Designing a minibinder against an ascorbate-specific PTS EIIA component

The target is the ascorbate-specific PTS system EIIA component from Amedibacillus dolichus.

Target sequence: MLDDILTQESVQYIECVESWKEAVVICIQPLIDQGKVDCEYISAVNRNIERYGSNFVIYPYIILPHARPEQGVKENAVSILLTKTPFHFDDNKTPVRLVIVMAPMDSKSHLQILKEISGMLYDRNSNQSIMESKSKGQLYQKIRERIGKEVK

Starting binder: MSNREIARIMLVRIIRSIALVYGAKSDLDLVDELFPNGVMNFGDVTITREEMREEIEEYLRRNQ

Co-folded model of the target and the binder:
Amino acid sequence: MLDDILTQESVQYIECVESWKEAVVICIQPLIDQGKVDCEYISAVNRNIERYGSNFVIYPYIILPHARPEQGVKENAVSILLTKTPFHFDDNKTPVRLVIVMAPMDSKSHLQILKEISGMLYDRNSNQSIMESKSKGQLYQKIRERIGKEVK
Amino acid sequence: MSNREIARIMLVRIIRSIALVYGAKSDLDLVDELFPNGVMNFGDVTITREEMREEIEEYLRRNQ
């Protein structure tokens, strides 16, 4: 699934952001441009981050924000943003560098995307290599090398 | 931290977040759907449904 929905346009690398809200907007914008989600999805994700906070932290420096399909999802989608400089998540104590927004069409797609994200990041060396990316091109290549590995 | 520990942490956290956002299924229901054959294999790492259920239950107790 991830190998079909992840595009070069939805993998981004930037120097820094001023806030987590800016990170979310930047991360989701390619999905809006591709017609995969509505701008409502940004608002829904923001509300969920405000409500559930650190429950979106899946590993140090890595968040996986998402919202429900009826809140603006048109197609299964994933967008990835890596920042060179950490920003702090909602509590001013949780540093983040990697934002992975998922936009599933249904509960089954949610679980499939979960499996594939975990399969991409569980390996310490692969995780570190992704986090050490220094350009959009490197980031995309390293992610593509990890997706398509089977999780059985 | 081992790859096995990383996999467990990520699964617990992601399952928790999906349960919160959807609300229709419990964390343990999601574990059962994810582990229909009793195990999940990440290359050289194997996680069982039973150990994932225990990890989820412990996480929920600690964070109530």
């Amino acid at each position: 699934m991830l190998d079909d929905i992840l595009t070069q346009e939805s993998v981004q690398y930037i120097e820094c952001v001023e806030s987590w809200k800016e990170a979310v907007v930047i991360c989701i914008q390619p999905l809006i441009d591709q017609g995969k989600v509505d701008c409502e999805y940004i608002s829904a994700v923001n509300r969920n981050i405000e409500r559930y906070g650190s429950n979106f932290v899946i590993y140090p420096y890595i968040i996986l924000p998402h919202a429900r399909p009826e809140q603006g999802v048109k197609e299964n989608a994933v967008s990835i943003l890596l920042t060179k400089t950490p920003f702090h998540f909602d509590d001013n104590k949780t540093p983040v560098r990697l934002v992975i927004v998922m936009a599933p069409m249904d509960s089954k797609s949610h679980l499939q995307i979960l499996k594939e994200i975990s399969g991409m990041l569980y390996d310490r060396n692969s995780n570190q290599s992704i986090m050490e990316s220094k350009s959009k091109g490197q980031l995309y290549q390293k992610i593509r090398e990890r997706i398509g590995k089977e999780v059985k | 931290m081992s790859n096995r520990e990383i996999a467990r942490i990520m699964l617990v956290r992601i399952i928790r977040s999906i349960a919160l956002v959807y609300g229709a299924k419990s964390d343990l229901d999601l574990v059962d759907e994810l582990f229909p054959n009793g195990v999940m294999n990440f290359g050289d790492v194997t996680i069982t449904r039973e150990e994932m259920r225990e990890e989820i239950e412990e996480y929920l107790r600690r964070n109530q």

Every structure and outcome here is a computational prediction, and none has been checked in the laboratory.

How does Ser17Phe + Leu20Val + Glu33Asp + Val45Ile compare with the start? Predicted affinity is much lower. On the binder's first helix, Phe17 reaches the target's His66, but the shorter Val20 loses the target's Asn55 and a backbone hydrogen bond to its Tyr52. Binder Ile14 and Ile18 also lose contacts, suggesting a disturbed helix fit. The start remains the working design, the best so far.

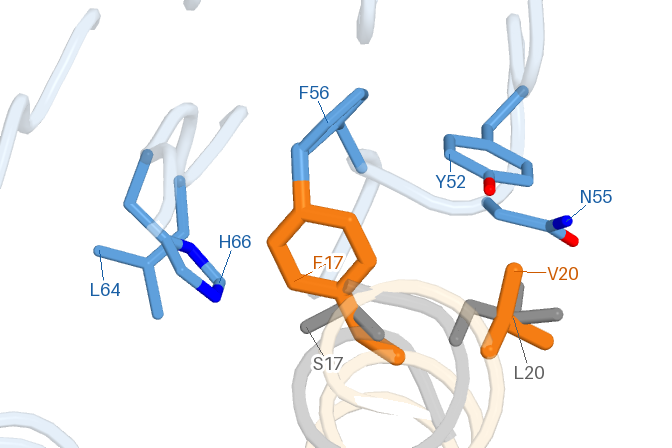
Ser17Phe + Leu20Val near target Tyr52, Asn55, Phe56 and His66, with old side chains gray, new ones orange and target residues blue. The close-ups each come from a single predicted structure, whose polar contacts are dashed; a bond that most other predictions lack is treated as absent in the text.

What does Leu11Arg + Leu20Phe + Phe42Met do? It is far inferior by the score. The model finds no reliable placement for this candidate, so contacts cannot show which substitution is responsible.

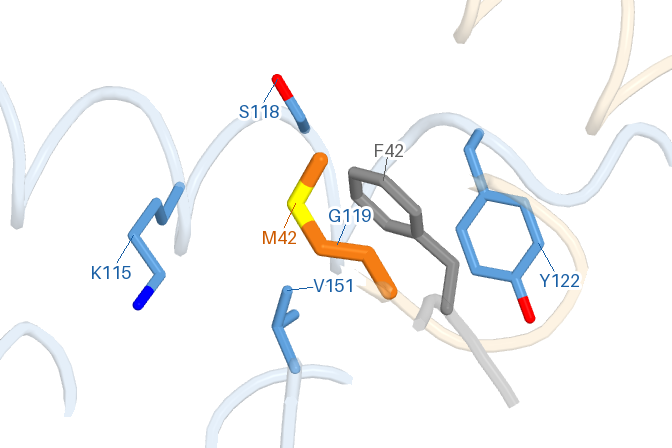
Phe42Met, laid onto the earlier design's pose, beside target Ser118, Tyr122 and Val151.

And Lys25Gln + Glu33Ile + Leu34Glu + Phe42Leu? This set is expected to hurt. On the second helix, Ile33 leaves the target's Leu111, while Glu34 sets a charge against target leucines, probably a poor match. Binder Asn41 also loses its backbone pairing with the target's Lys152.

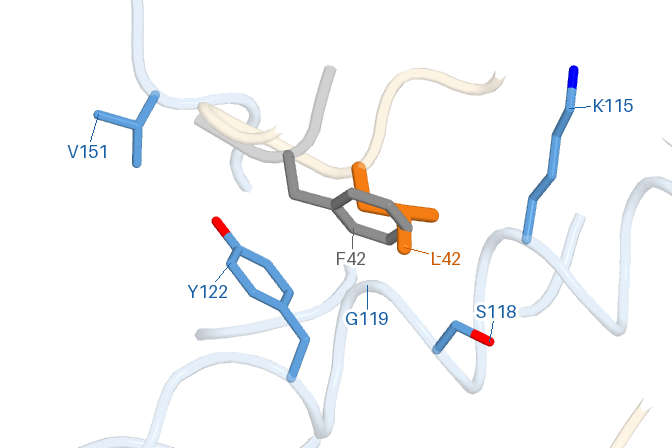
Phe42Leu with target Lys115, Ser118, Tyr122 and Val151.

How does Ser17Ala + Ile18Ser + Tyr22Leu + Phe42Leu fare? Predicted affinity is higher, and this becomes the working design. Ser18 trades nonpolar packing for a hydrogen bond to the target's His110, which Leu22 also touches. Helix-friendly Ala17 stays on the target's Phe56, and Leu42 on the first strand keeps the target's Ser118 and Tyr122. Smaller side chains may seat better, but Phe42Leu also appeared in the previous candidate, and no substitution can take sole credit.

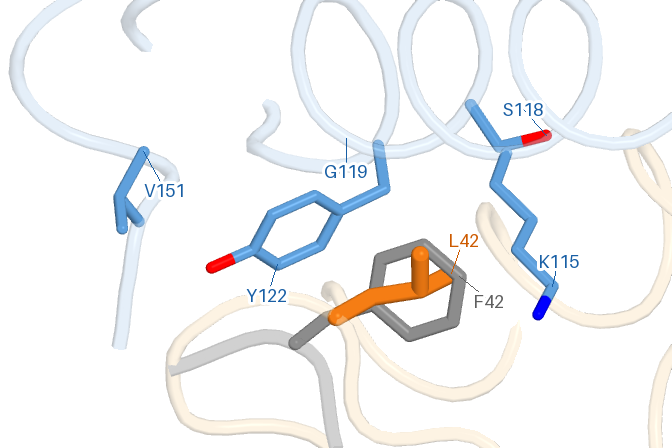
Phe42Leu beside target Ser118, Gly119 and Tyr122.

What about Met10Leu + Ile14Met + Asn41Thr? The candidate is superior by the score, and all three substitutions are carried forward. Leu10 adds the target's Tyr122 to its contacts with Ile58, Tyr59 and Leu121. Flexible Met14 retains the target's Ile58, Leu64 and Leu114 while reaching Ile117 and Ser118, plausibly filling this nonpolar patch more fully. Thr41, a good strand former, restores backbone pairing with the target's Lys152.

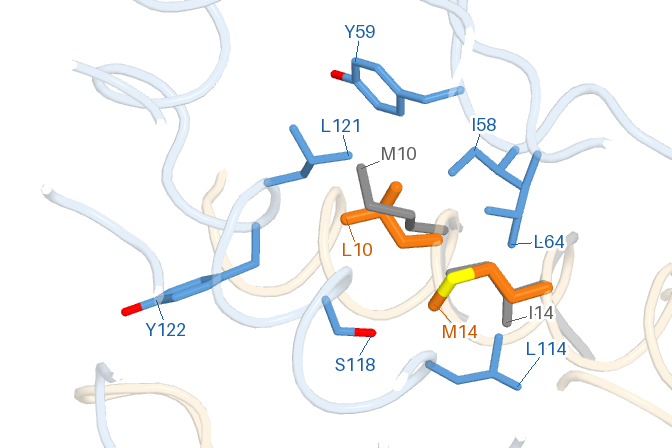
Met10Leu + Ile14Met among target Ile58, Tyr59, Leu64, Leu114, Leu121 and Tyr122.

How does Met1Gln + Ile6Leu + Leu34Ile + Leu42Ala compare with this working design? Predicted affinity is far lower. Gln1 and Leu6 both leave the target's Tyr59, and Leu6 also loses its Tyr122. Little Ala42 no longer reaches the target's Ser118 or Val151. Reduced cover over the two tyrosines is a likely cost.

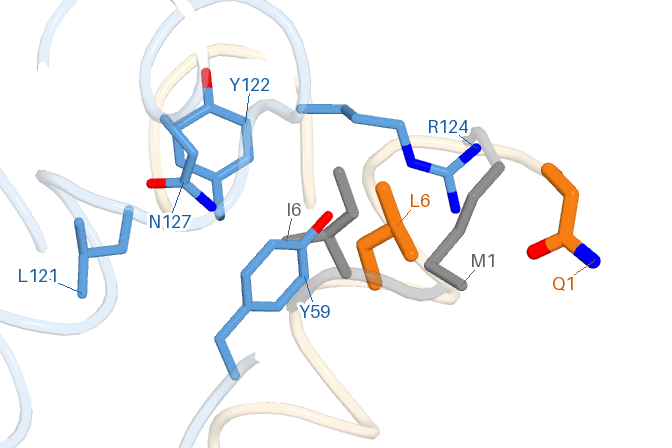
Ile6Leu + Met1Gln near target Tyr59, Tyr122 and Arg124.

What follows from Lys25Leu + Leu34Val + Gly43Ala + Asp44Glu? These substitutions are expected to hurt badly. In a loop, Leu25 cannot make lysine's hydrogen bond to the target's Ser107. Val34 gains a backbone hydrogen bond to the target's Lys115 but stops packing against that residue and Leu111.

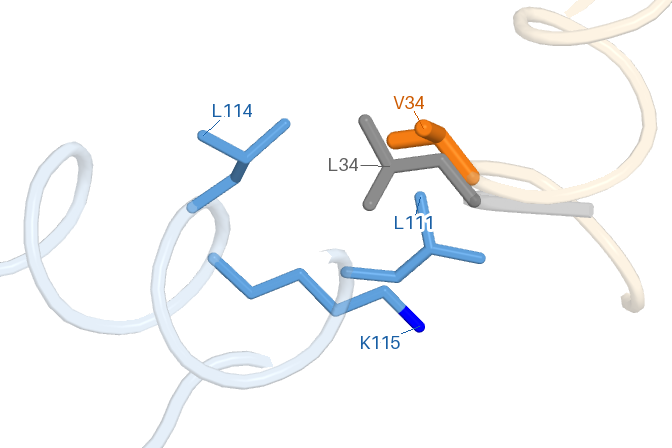
Leu34Val facing target Leu111, Leu114 and Lys115.

What happens with Leu10Ile + Leu11His + Arg13Trp + Ser18Arg, all on the first helix? The result is far inferior by the score. Trp13 spreads across the target's Phe56, Leu64 and Leu114, and Arg18 hydrogen-bonds to its Ser107 and His110. Yet Ile10 loses the target's Tyr59 and Met14 loses its Ile58, suggesting that the bulky newcomers displace the helix.

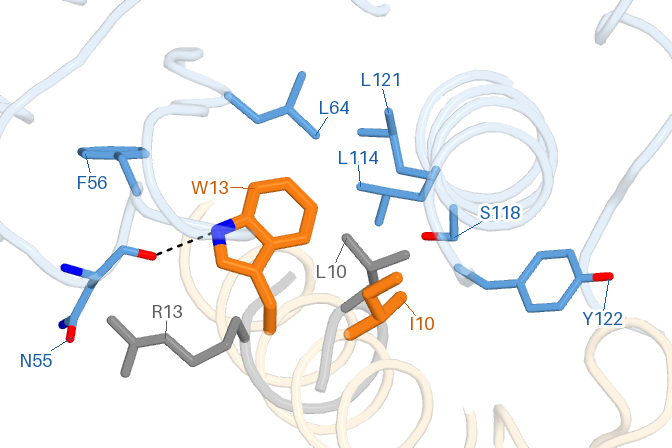
Arg13Trp + Leu10Ile with target Phe56, Leu64, Leu114, Leu121 and Tyr122.

Where does Leu10Tyr + Met14Leu + Ala17Ile land? Predicted affinity is lower. Tyr10 adds a hydrogen bond to the target's Asn127, but Leu14 gives up the target's Leu64, Ile117 and Ser118. Methionine's reach may matter more than the added bond.

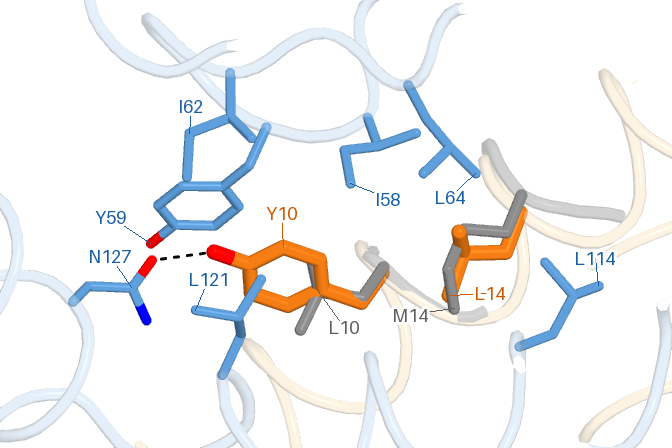
Leu10Tyr + Met14Leu near target Ile58, Leu64, Leu114 and Asn127.

What is the effect of Leu20Asn + Met40Gln + Gly43Leu? It is expected to hurt greatly. Polar Asn20 still touches the target's Tyr52 but loses the backbone hydrogen bond to it and the packing on its Asn55. Gln40 keeps the target's Lys115, while Leu43 replaces a loop glycine whose flexibility may be useful.

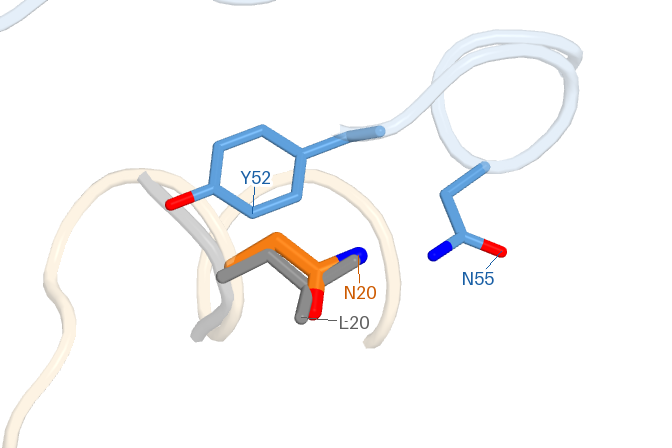
Leu20Asn beside target Tyr52 and Asn55.

How does Leu10Val + Leu20Gln + Leu22Ile + Leu42Glu perform? Predicted affinity is much lower. Gln20 preserves leucine's contacts, but Val10 loses the target's Ile58 and Tyr122, and Ile22 only grazes its His110. Glu42 hydrogen-bonds to the target's Ser118 but leaves its Val151, and a charge probably suits this largely nonpolar spot poorly.

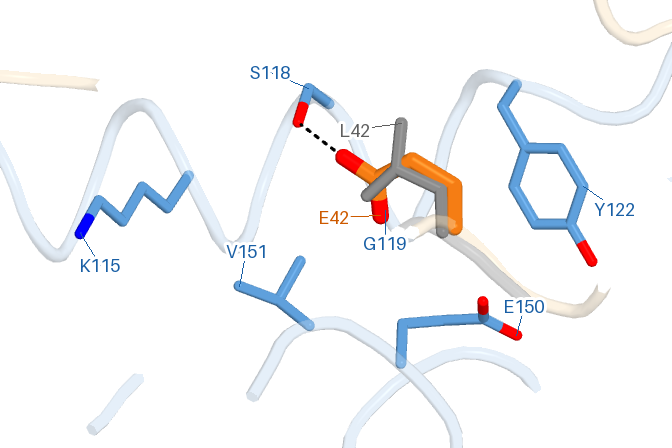
Leu42Glu among target Ser118, Tyr122 and Val151.

And Met14Val + Val21Phe + Met40Tyr? This candidate is far inferior by the score. Val14 reaches only the target's Ile58 and Leu114. Phe21 extends to the target's Asn48, Tyr52 and Arg68, but backbone hydrogen bonds from binder Leu20 and Thr41 disappear. An underfilled patch and an oversized ring could both contribute.

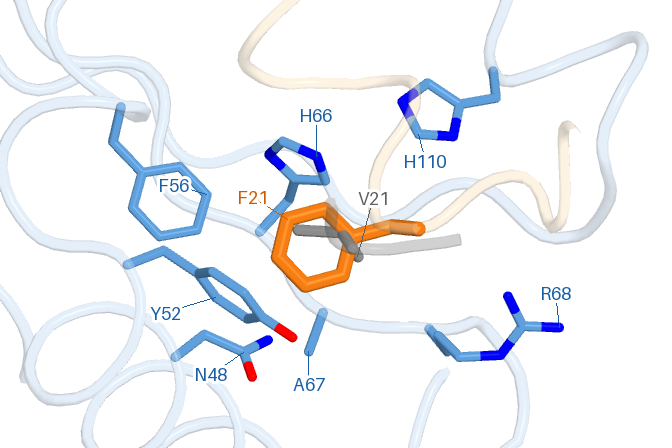
Val21Phe near target Asn48, Tyr52, Phe56, His66 and Arg68.

What does Met1Lys + Arg13Leu + Leu22Met + Asp44Gln do? Predicted affinity is essentially unchanged, and the working design stays. Leu13 exchanges arginine's hydrogen bonds to the backbone of target Ser54 and Val57 for packing on Val57, so those bonds appear dispensable in this combination. Lys1 keeps the target's Tyr59, and Met22 keeps its His110.

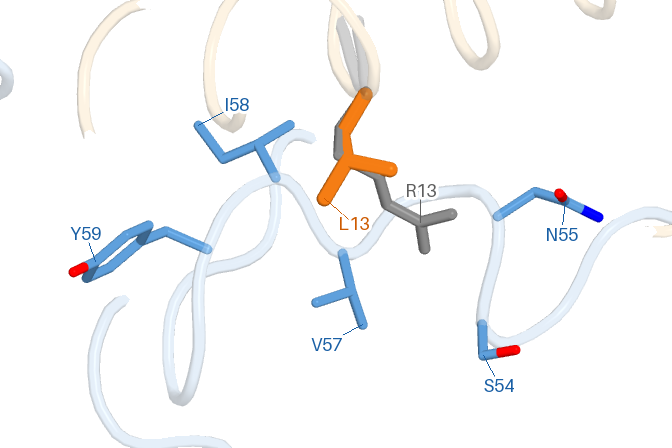
Arg13Leu alongside target Ser54, Val57 and Ile58.

What comes of Ile6Trp + Leu11Thr + Val21Ile + Leu42Tyr? The set is expected to hurt severely. Ile21 touches more of the target and Tyr42 keeps leucine's contacts, but Trp6 loses the target's Tyr122. Binder Met1, Ile9 and Leu10 all leave the target's Tyr59, perhaps crowded out by the tryptophan.

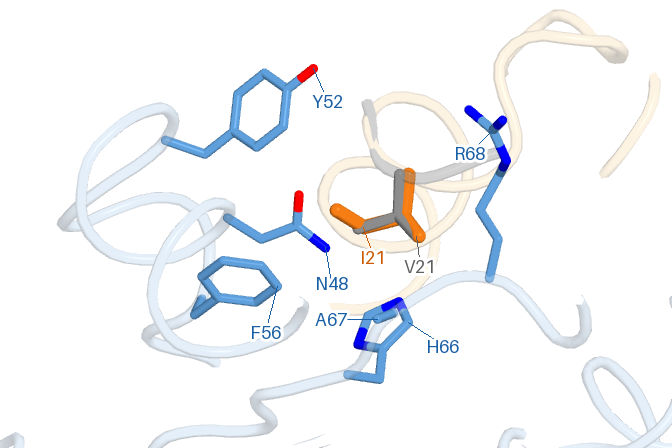
Val21Ile with target Tyr52, Phe56, His66 and Ala67.

How does Pro36Val + Val39Thr + Thr41Phe + Gly43Leu, in and around the first strand, fare? Predicted affinity is far lower. Phe41 loses the backbone pairing with the target's Lys152, and the other three make no lasting contact. Replacing a proline and a glycine may reshape the loops that position this strand.

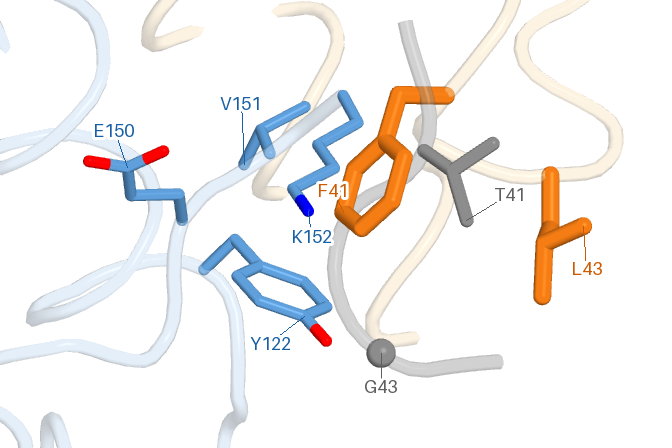
Thr41Phe + Gly43Leu near target Glu150, Val151 and Lys152.

What about Leu20Ile + Leu22Lys + Leu34Glu? It is far inferior by the score. Ile20 lacks the backbone hydrogen bond to the target's Tyr52. Lys22 stays on the target's His110, but binder Ser18 stops packing there. Glu34 loses the target's Lys115 despite their opposite charges, suggesting that nonpolar packing serves this position better.

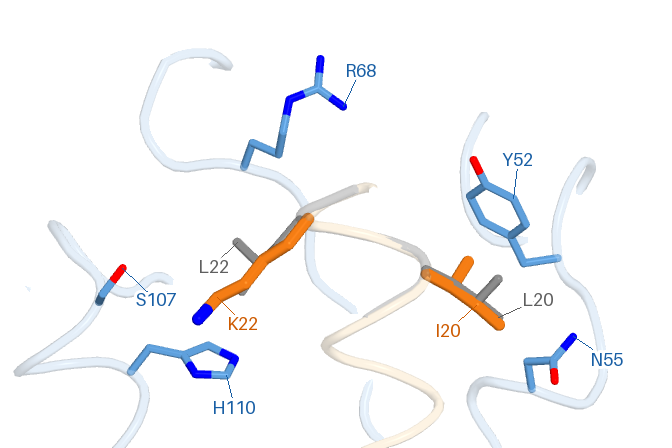
Leu20Ile + Leu22Lys with target Tyr52, Asn55 and His110.

How does Met1Leu + Leu10Phe + Val21Ala compare? Predicted affinity is lower. Phe10 adds the target's Ile62, but Leu1 leaves its Tyr59 and the smaller Ala21 loses its Ala67. Neighboring Leu20 also loses its hydrogen bond, hinting at looser seating of this end of the helix.

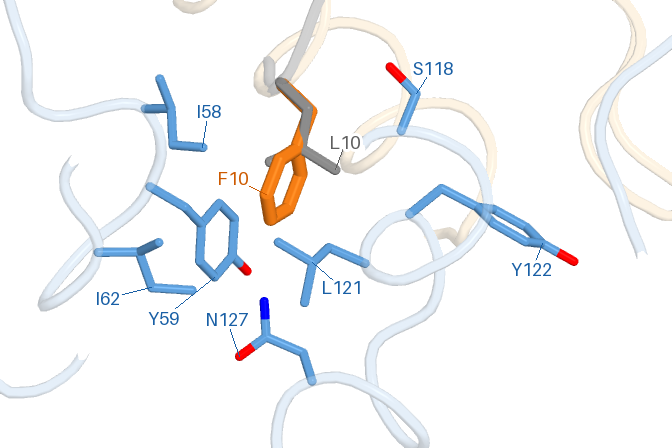
Leu10Phe among target Ile58, Tyr59, Ile62, Leu121 and Tyr122.

What happens with Ile6Leu + Leu30Phe + Val45Ile? It is expected to hurt. Phe30 gains packing on the target's Leu111 and Leu114. However, Leu6 again loses the target's Tyr122, and binder Leu42 loses its backbone hydrogen bond to that tyrosine, which may outweigh the gain.

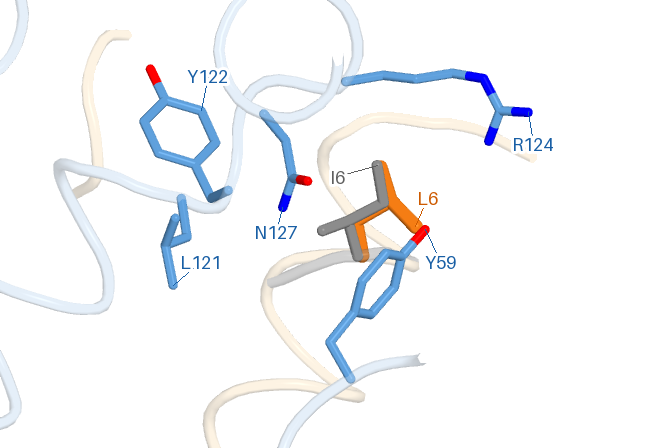
Ile6Leu near target Tyr59, Tyr122 and Arg124.

What does Arg13Lys + Met40Ile + Val45Ile do? The score rates it about level with the working design. Lys13 keeps one of arginine's backbone partners, the target's Val57, while Ile40 and Ile45 still meet the target's Lys115 and Tyr122, respectively. These conservative swaps seem tolerated but are not adopted.

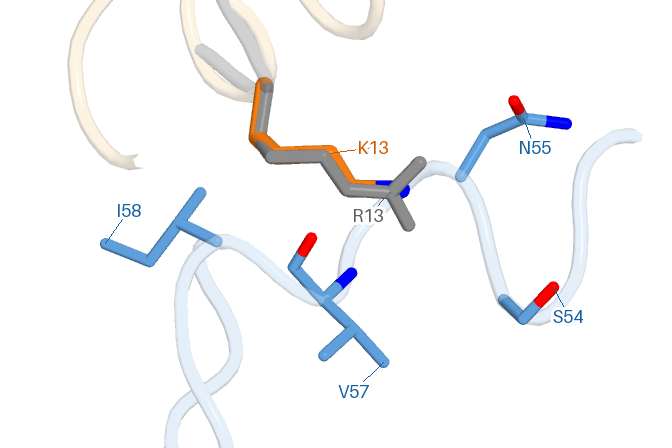
Arg13Lys beside target Ser54, Val57 and Ile58.

The best design overall therefore carries Met10Leu + Ile14Met + Ser17Ala + Ile18Ser + Tyr22Leu + Asn41Thr + Phe42Leu. It has a confidently modelled interface and higher predicted affinity than the start.

Final binder: MSNREIARILLVRMIRASALVLGAKSDLDLVDELFPNGVMTLGDVTITREEMREEIEEYLRRNQ

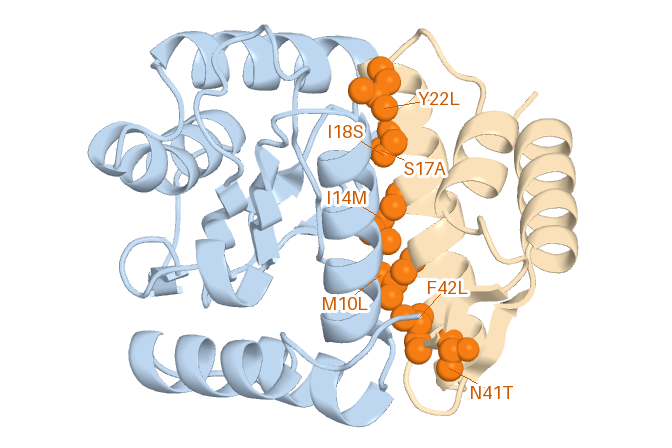
The final complex, with the target pale blue, the binder pale orange and side chains that differ from the start as orange spheres.

Because substitutions came in groups, the lessons for individual positions are inferences. The predictions favor a first helix with fitted nonpolar side chains: Ile6 and Leu10 against the target's Tyr59 and Tyr122, long Met14 between its Ile58 and Leu114, and Leu20 and Val21 by its Tyr52 and Phe56. They also favor small Ala17 and a small hydrogen-bonding Ser18 facing the target's His110.

Beyond that helix, they favor Leu34 on the target's Leu111 and Lys115, Thr41 pairing with the backbone of its Lys152, and Leu42 against its Tyr122. Binder position 13 accepts arginine, lysine or leucine, and positions 1, 22, 40, 44 and 45 allow some variation.

The predictions argue against shortening the side chain at binder position 14, replacing Leu20 or Gly43, putting a negative charge at 34 or 42, and adding large rings along the first helix, where new contacts repeatedly come with the loss of existing ones.